A minibinder against the Salmonella enterica PTS sorbose transporter subunit IIB

The starting design is a 63-residue minibinder whose three helices lie against a patch of helices and loops on its target, subunit IIB of the PTS sorbose transporter from Salmonella enterica. All structures and outcomes here are computed predictions, not measurements.

Target sequence: MDCTVIVATHGKLANELIETVAMLVGRYEDVRTLDFMPGENVEGLILKMKRVVDAVPGDMPVLFVVDMFSGSPFNASTYFVKQRKNTRVVAGVNIPMLVNIFLERQESTSLDHLVDIAITVGQSSIKPL

Starting binder sequence: KRITQEEYDKLSMEPSEEFDKLNDKFVDKLIEAEEKGEFTEEVIRKLLDEMVDEYEEYKKKNQ

Modelled complex:
Amino acid sequence: MDCTVIVATHGKLANELIETVAMLVGRYEDVRTLDFMPGENVEGLILKMKRVVDAVPGDMPVLFVVDMFSGSPFNASTYFVKQRKNTRVVAGVNIPMLVNIFLERQESTSLDHLVDIAITVGQSSIKPL
Amino acid sequence: KRITQEEYDKLSMEPSEEFDKLNDKFVDKLIEAEEKGEFTEEVIRKLLDEMVDEYEEYKKKNQ
């Protein structure tokens, strides 16, 4: 499935996550990063997201991957999830989550399946010795 | 009367069904604003401030 993944986080975390993923599995097309920096505001973040989303073809699925449930990147994305078809958000990003999103998205038949992979891998990767 | 990043994040990260309901209402107003050609920083800020004010009043009533 062709889809765009938008990684949006507080600070520069999104960019560092993508750089780390690139070390592990290489770079993938149709991946965007957004930062929410100190001194920015939520209305500005929504407008930044809109510019990125508006550059995506109208029918292409979009998956937002954000750092914190109910944080500003998450809440800003909820507008796009509701306004736009084939758009989802998942929070609580970690490296295994992103790696498996990128490895599995071509073979996945829906965003809902890709979200299920992200949740399953992301949660199972968090465990003690 | 502009809400800061820190203030918004503090409000939004509290477990709250009422915040989620008000955010959904705010999202509906954003959709309506775009349909009218009014998806601007000024309008978004006004709608966000209204949502935050409503949530703050809810919190005062439920202390």

Near the binder's N terminus, Arg2 forms a salt bridge with target Glu43. In helix 1, Tyr8 rests on target Val42, Ser72 and Asn75, while Asp9 hydrogen-bonds to target His10 and Ser72. Helix 2 runs across target Tyr79, with Asp24 and Asp28 pairing with target Lys82. Binder Phe26 in that helix, Phe39 in the following loop and Ile44 in helix 3 gather around the nonpolar surface at target Ile46 and Leu47.

Each mutant is made from, and compared with, the current lead, meaning the best design so far. Substitutions always refer to the binder.

1. The Phe26Val, Phe39Met and Arg45Tyr mutant is predicted to bind far less strongly than the starting design. Val26 does not keep the phenylalanine's contact with target Ile46. Met39 retains target Tyr79 but gives up Ile46, Leu47 and Lys50, while Tyr45 lies against target Glu43 much as the arginine does. Stripping aromatic cover from the nonpolar patch is a plausible cause, although the substitutions are not tested separately.

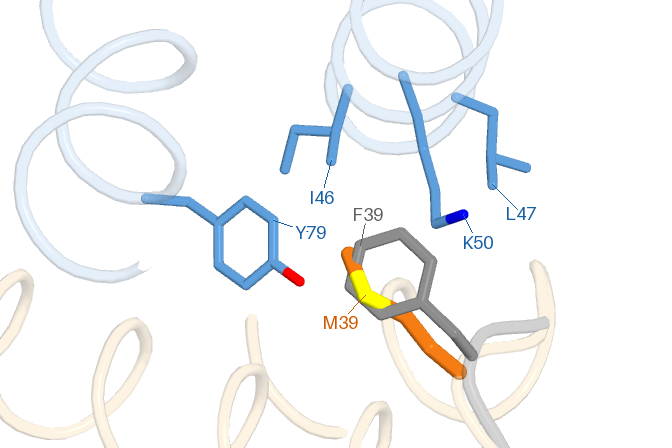
Phe39Met beside target Ile46, Leu47, Lys50 and Tyr79, with the old side chain gray, the new one orange and target residues blue. The close-ups each come from a single predicted structure, whose polar contacts are dashed; the description keeps to bonds found in a majority of the models.

2. With Asp24Arg, the modelled binder ends up binding far worse. The aspartate in helix 2 forms a salt bridge with target Lys82, whereas the mutant cannot be placed reliably on the target, so its contacts are unknown. Arginine would bring a bulky, positive side chain near the positive lysine, which suggests repulsion.

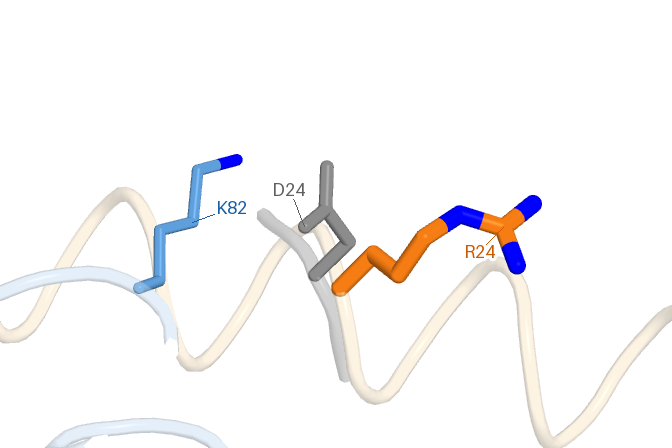
Asp24Arg beside target Lys82.

3. The binder is altered by Ile44Arg, and its predicted grip is greatly loosened. In the current lead, Ile44 extends from helix 3 to target Glu43, Ile46 and Leu47. No dependable arrangement emerges for the mutant. Although arginine could in principle pair with the glutamate, burying a charge against the two nonpolar side chains probably costs much more than that would return.

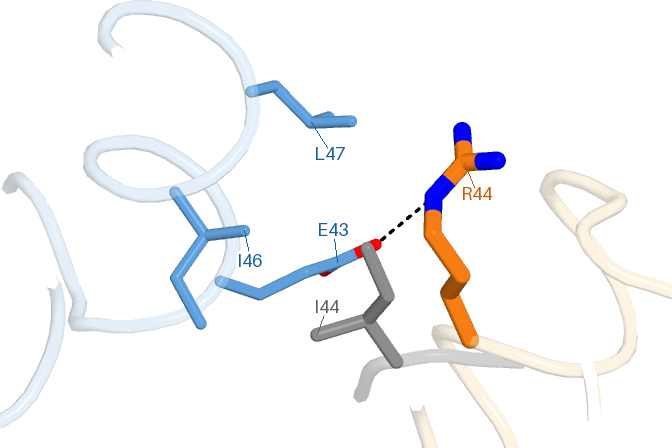
Ile44Arg with target Glu43, Ile46 and Leu47.

4. The model estimates that Phe26Ile with Arg45Tyr sharply diminishes binding. The original residues touch target Ile46 and Glu43 respectively, and where their replacements sit is uncertain. As in mutant 1, a branched aliphatic side chain may lack the reach of the ring at position 26. Both mutants also carry Arg45Tyr, however, so that substitution could equally be responsible.

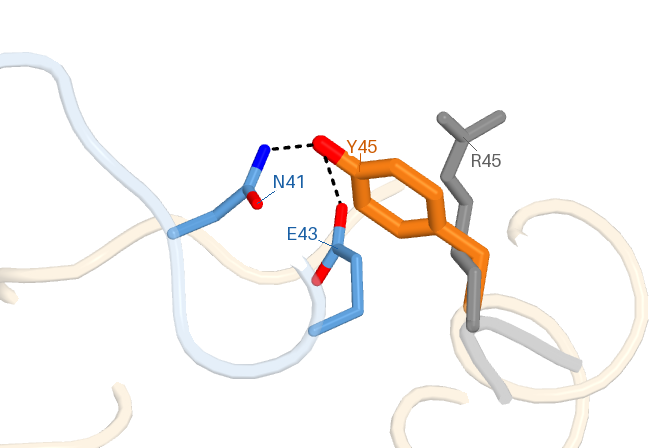
Arg45Tyr near target Asn41 and Glu43.

5. What Arg2Tyr, Val27Asn and Lys61Glu do to predicted binding is essentially nothing. Tyr2 loses the arginine's contact with target Asn41 and its salt bridge to Glu43. Where Val27 rests on target Thr78, Tyr79 and Lys82, Asn27 hydrogen-bonds to the threonine and stays against the tyrosine. Position 61 makes no lasting contact either way. Gains and losses may cancel, and the starting design remains the current lead.

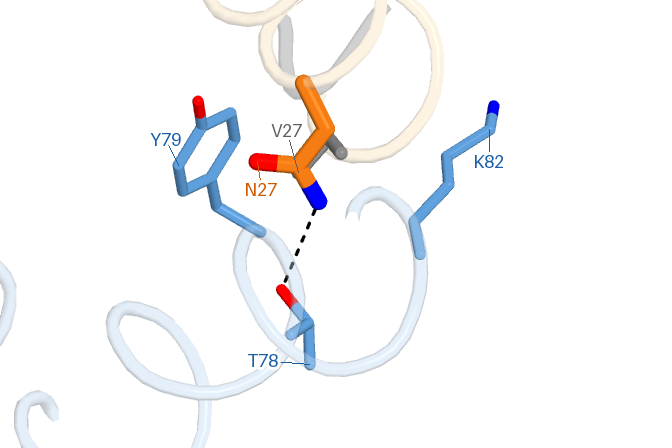
Val27Asn with target Thr78, Tyr79 and Lys82.

6. The Asp24Ala mutant is expected to bind about as strongly as the current lead, and is not carried forward. Alanine gives up the salt bridge to target Lys82 and makes no steady contact in its place. The bridge therefore looks dispensable, perhaps because binder Asp28 pairs with the same lysine. This suggests that Asp24Arg suffers from what arginine adds more than from the missing aspartate.

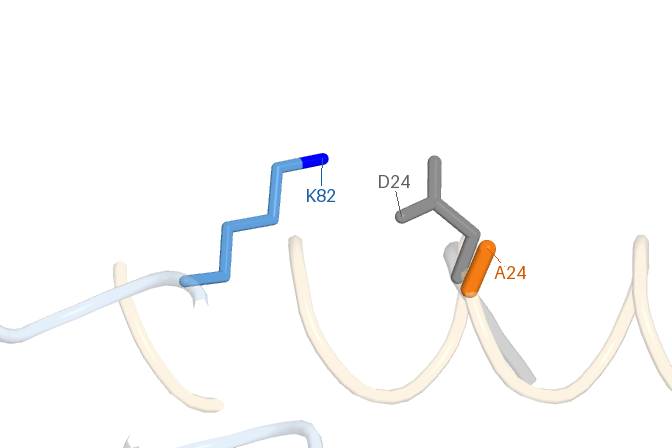
Asp24Ala beside target Lys82.

7. As for Ser12Pro, Met13Leu and Leu30Met, the binder ends up binding worse in the prediction. Pro12 keeps a backbone hydrogen bond to target Ser70 but lacks the hydroxyl that bonds to target Ser70 and Asn75. Leu13 only grazes target Met68, on which the methionine rests. Met30 adds target Ile46 to the existing Tyr79 contact, and binder Pro15 gains target Phe69. The extra packing may not repay what helix 1 loses, which includes the hydrogen bond from Tyr8 to target Asn75.

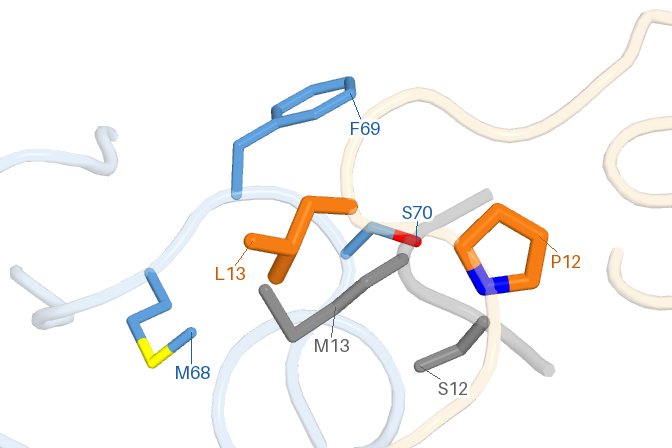
Ser12Pro and Met13Leu near target Met68, Phe69 and Ser70, with the old binder laid onto the new pose.

8. The binder receives Ser12Pro, Leu30Phe and Arg45Glu, and its computed hold becomes far looser. The mutant has no trustworthy placement, so only the old contacts offer clues. Proline again removes the serine's hydroxyl, phenylalanine may crowd target Tyr79 where leucine fits, and glutamate puts a negative charge beside target Glu43. Any of these could contribute.

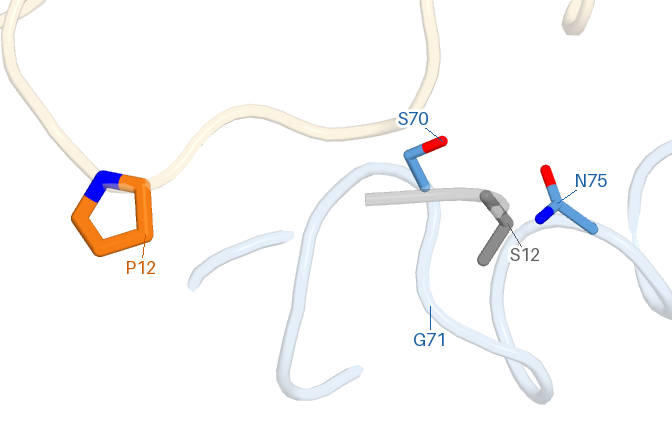
Ser12Pro near target Ser70, Gly71 and Asn75, with the mutant laid onto the earlier design's pose.

9. The model estimates that Met13Gln boosts binding, and this mutant becomes the current lead. Glutamine lies against target Met68 just as methionine does, so the local contact does not explain the gain. Earlier in helix 1, Gln5 gains contact with target Asn41 and hydrogen bonds to target Ser72 and the Val42 backbone, while binder Tyr8 and Asp9 lose some contacts. The benefit may come from a subtle reseating of the helix.

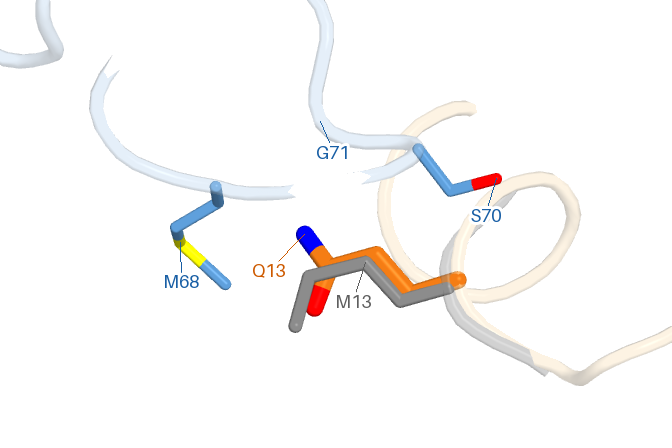
Met13Gln with target Met68, Ser70 and Gly71.

10. The predicted effect of Gln5Ile with Val27Asn is to improve binding, and both join Met13Gln in the current lead. Ile5 trades the glutamine's side-chain hydrogen bonds for packing that extends from target Phe36 to Glu40, Leu45 and Ser72. Backbone-to-backbone hydrogen bonds now link binder Ile5 to target Glu40 and binder Ile3 to target Val42, and binder Glu6 bonds to the backbone of target Gly39. Asn27 again bonds to target Thr78. A nonpolar anchor plausibly settles the N terminus against the target, though neither substitution is tested alone.

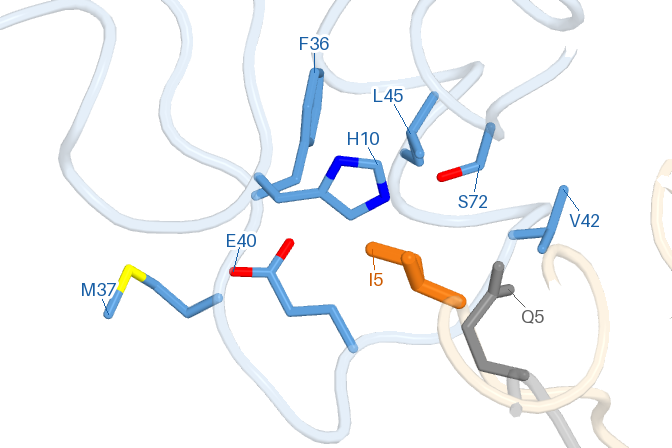
Gln5Ile among target His10, Phe36, Met37, Glu40, Val42, Leu45 and Ser72.

11. The Glu34Phe mutant is computed to bind less strongly than the current lead. Glu34 in helix 2 forms a salt bridge with target Lys50, whereas phenylalanine simply leans on that lysine. Binder Tyr8 regains a hydrogen bond to target Asn75, apparently without making up the difference. Charge pairing seems to suit this spot better than nonpolar bulk.

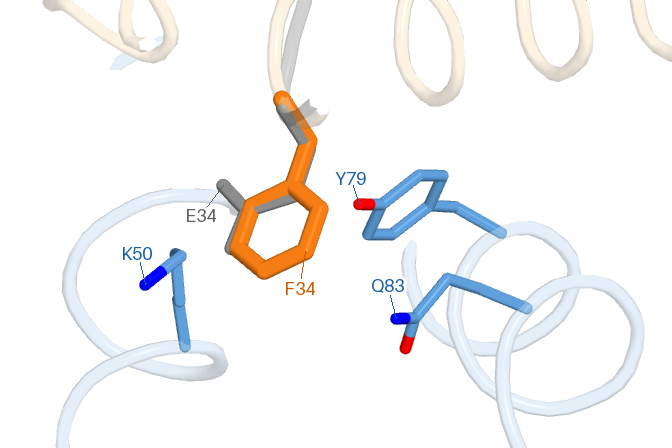
Glu34Phe with target Lys50, Tyr79 and Gln83.

12. With Arg2Lys, Ile3Arg and Asp9Asn, predicted binding ends up worse. Lys2 keeps the positive charge but loses the salt bridge to target Glu43, and Arg3 loses the backbone hydrogen bond to target Val42. Binder Ile5 also slips off target Leu45. Asn9 preserves the aspartate's hydrogen bonds to target His10 and Ser72, so a loosened N terminus is the likelier explanation.

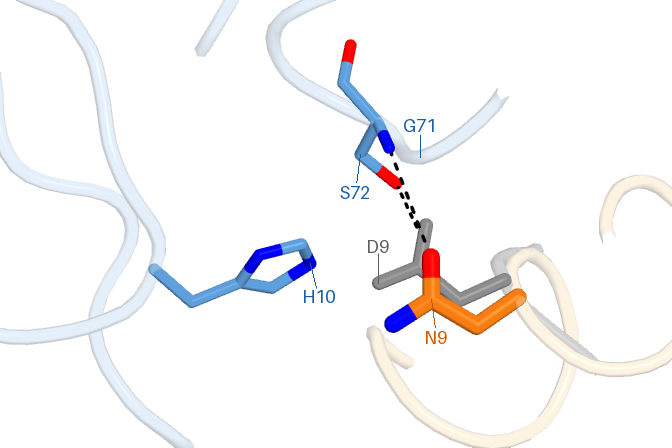
Asp9Asn with target His10, Gly71 and Ser72.

13. The binder is altered by Thr4Asn, Asp9Asn and Ser12Thr, which loosens its modelled grip. Position 4 has little contact to lose, but Asn9 now fails to hold target His10 and Ser72, and Thr12 drops the serine's hydrogen bonds to target Ser70. The binder shifts, and its Arg2, Ile3 and Ile5 lose contacts too. Since Asn9 keeps its bonds in mutant 12, the accompanying substitutions probably contribute, perhaps through the extra methyl group of Thr12.

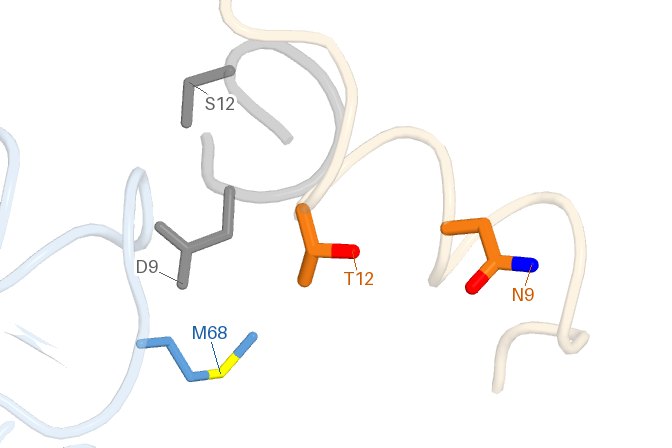
Ser12Thr and Asp9Asn with target Met68, the old binder being laid onto the new pose.

14. The model estimates that Asp9Gln with Phe19Glu greatly diminishes binding. Gln9 loses the hydrogen bonds to target His10 and Ser72, and Glu19 makes no steady contact where phenylalanine brushes target Asn75. The binder again shifts, gaining contact with target Phe69 while its N terminus loses its footing. Glutamine may be too long for the polar site, or a charge at position 19 may disturb the binder's own packing.

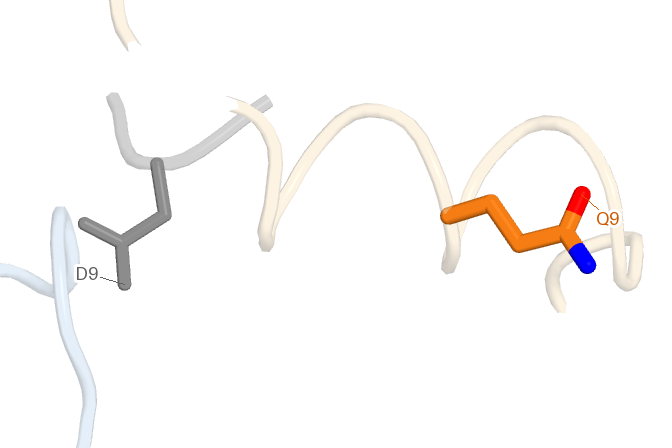
Asp9Gln, with the old binder laid onto the new pose.

15. Arg2Gln does essentially nothing to predicted binding, and the current lead stays. Gln2 gives up the salt bridge to target Glu43 but remains against target Asn41 and adds a hydrogen bond to it. One polar interaction appears to stand in for another, so a positive charge seems optional here.

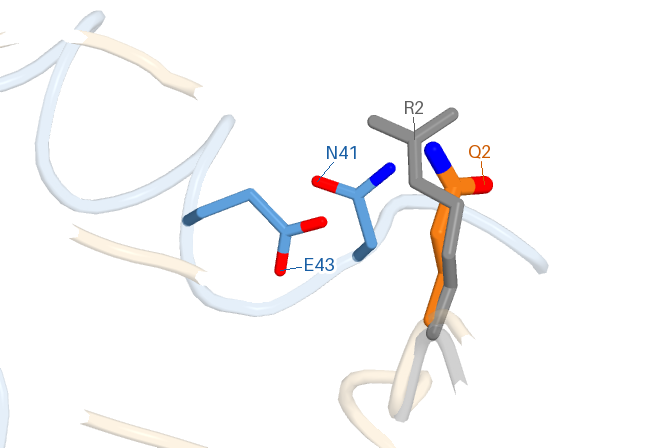
Arg2Gln beside target Asn41 and Glu43.

16. The Tyr8Ser, Leu30His and Arg45His mutant is predicted to bind far less strongly than the current lead. Its position on the target is too uncertain to give contacts. Serine is presumably too small to cover target Val42 and Ser72 as the tyrosine ring does. The histidines may also be poor replacements for leucine against target Tyr79 and arginine beside target Glu43.

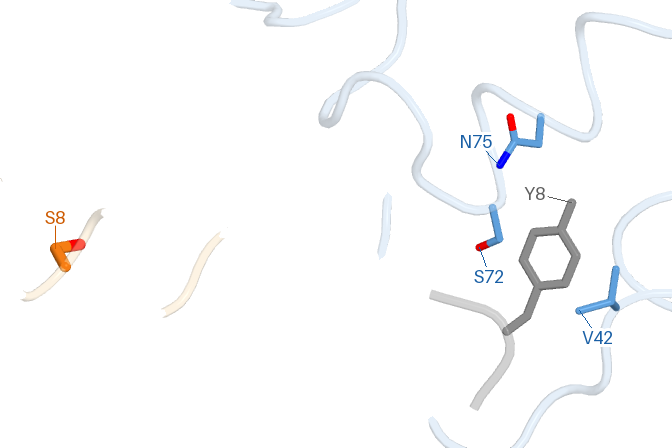
Tyr8Ser near target Val42, Ser72 and Asn75, with the mutant laid onto the earlier design's pose.

17. As for Tyr8Phe, Asn23Leu and Ile31Leu, the modelled binder ends up binding better, and all three are kept. Phe8 retains target Val42 and Ser72 and also rests on Asn75. Leu23 exchanges a hydrogen bond to target Thr78 for packing on that same asparagine, as binder Phe19 settles against it too. Leu31 touches target Tyr79 and Gln83 but no longer Lys82, and binder Glu34 gains a hydrogen bond to target Tyr79. Closer packing around target Asn75 may explain the gain, which cannot be assigned to any one substitution.

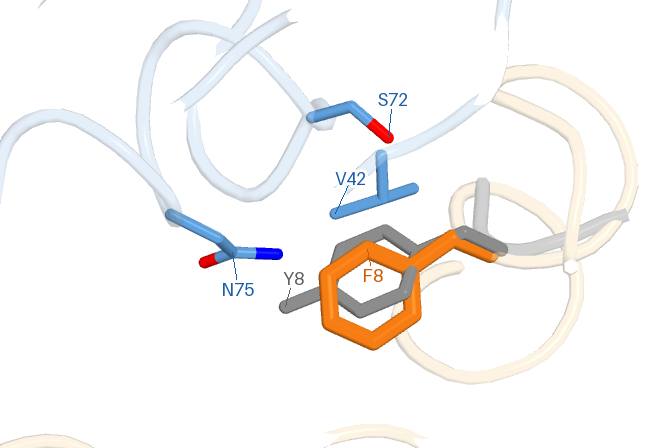
Tyr8Phe with target Val42, Ser72 and Asn75.

The best design overall is mutant 17, which carries Gln5Ile, Tyr8Phe, Met13Gln, Asn23Leu, Val27Asn and Ile31Leu. It is predicted to bind far better than the starting design, and its interface is modelled with confidence.

Final binder sequence: KRITIEEFDKLSQEPSEEFDKLLDKFNDKLLEAEEKGEFTEEVIRKLLDEMVDEYEEYKKKNQ

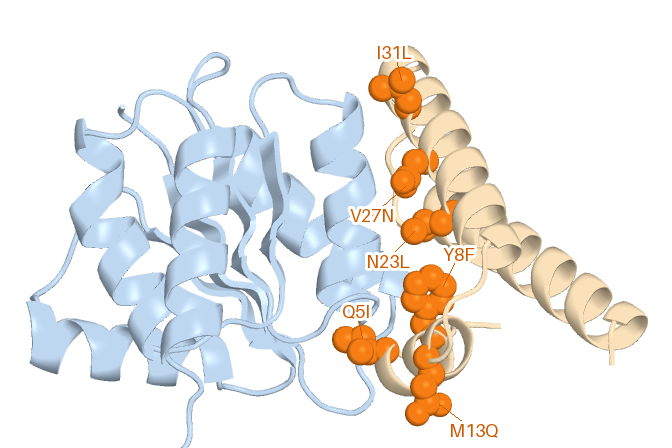
The final complex, with the target pale blue, the binder pale orange and the side chains that differ from the start as orange spheres.

Against this target, the predictions favor a binder with nonpolar anchors in two areas. Binder Phe26, Phe39 and Ile44 cover the patch at target Ile46 and Leu47, with Leu30 and Leu31 nearby on target Tyr79. In helix 1, Ile5 sits by target Phe36 and Leu45, while an aromatic ring at position 8 covers target Val42 and joins binder Phe19 and Leu23 around target Asn75. Most of this evidence comes from combined substitutions.

The favored polar residues are Asp9 for target His10 and Ser72, Ser12 for target Ser70, and Glu34 for target Lys50. Asn27 suits target Thr78, and Gln13 appears to help indirectly. The salt bridges from binder positions 2 and 24 can be spared. The predictions argue against arginine at 24 or 44 and phenylalanine at 34, and, less directly, against shrinking the aromatic anchors, replacing Arg45 or pulling the binder's N-terminal backbone away from the target.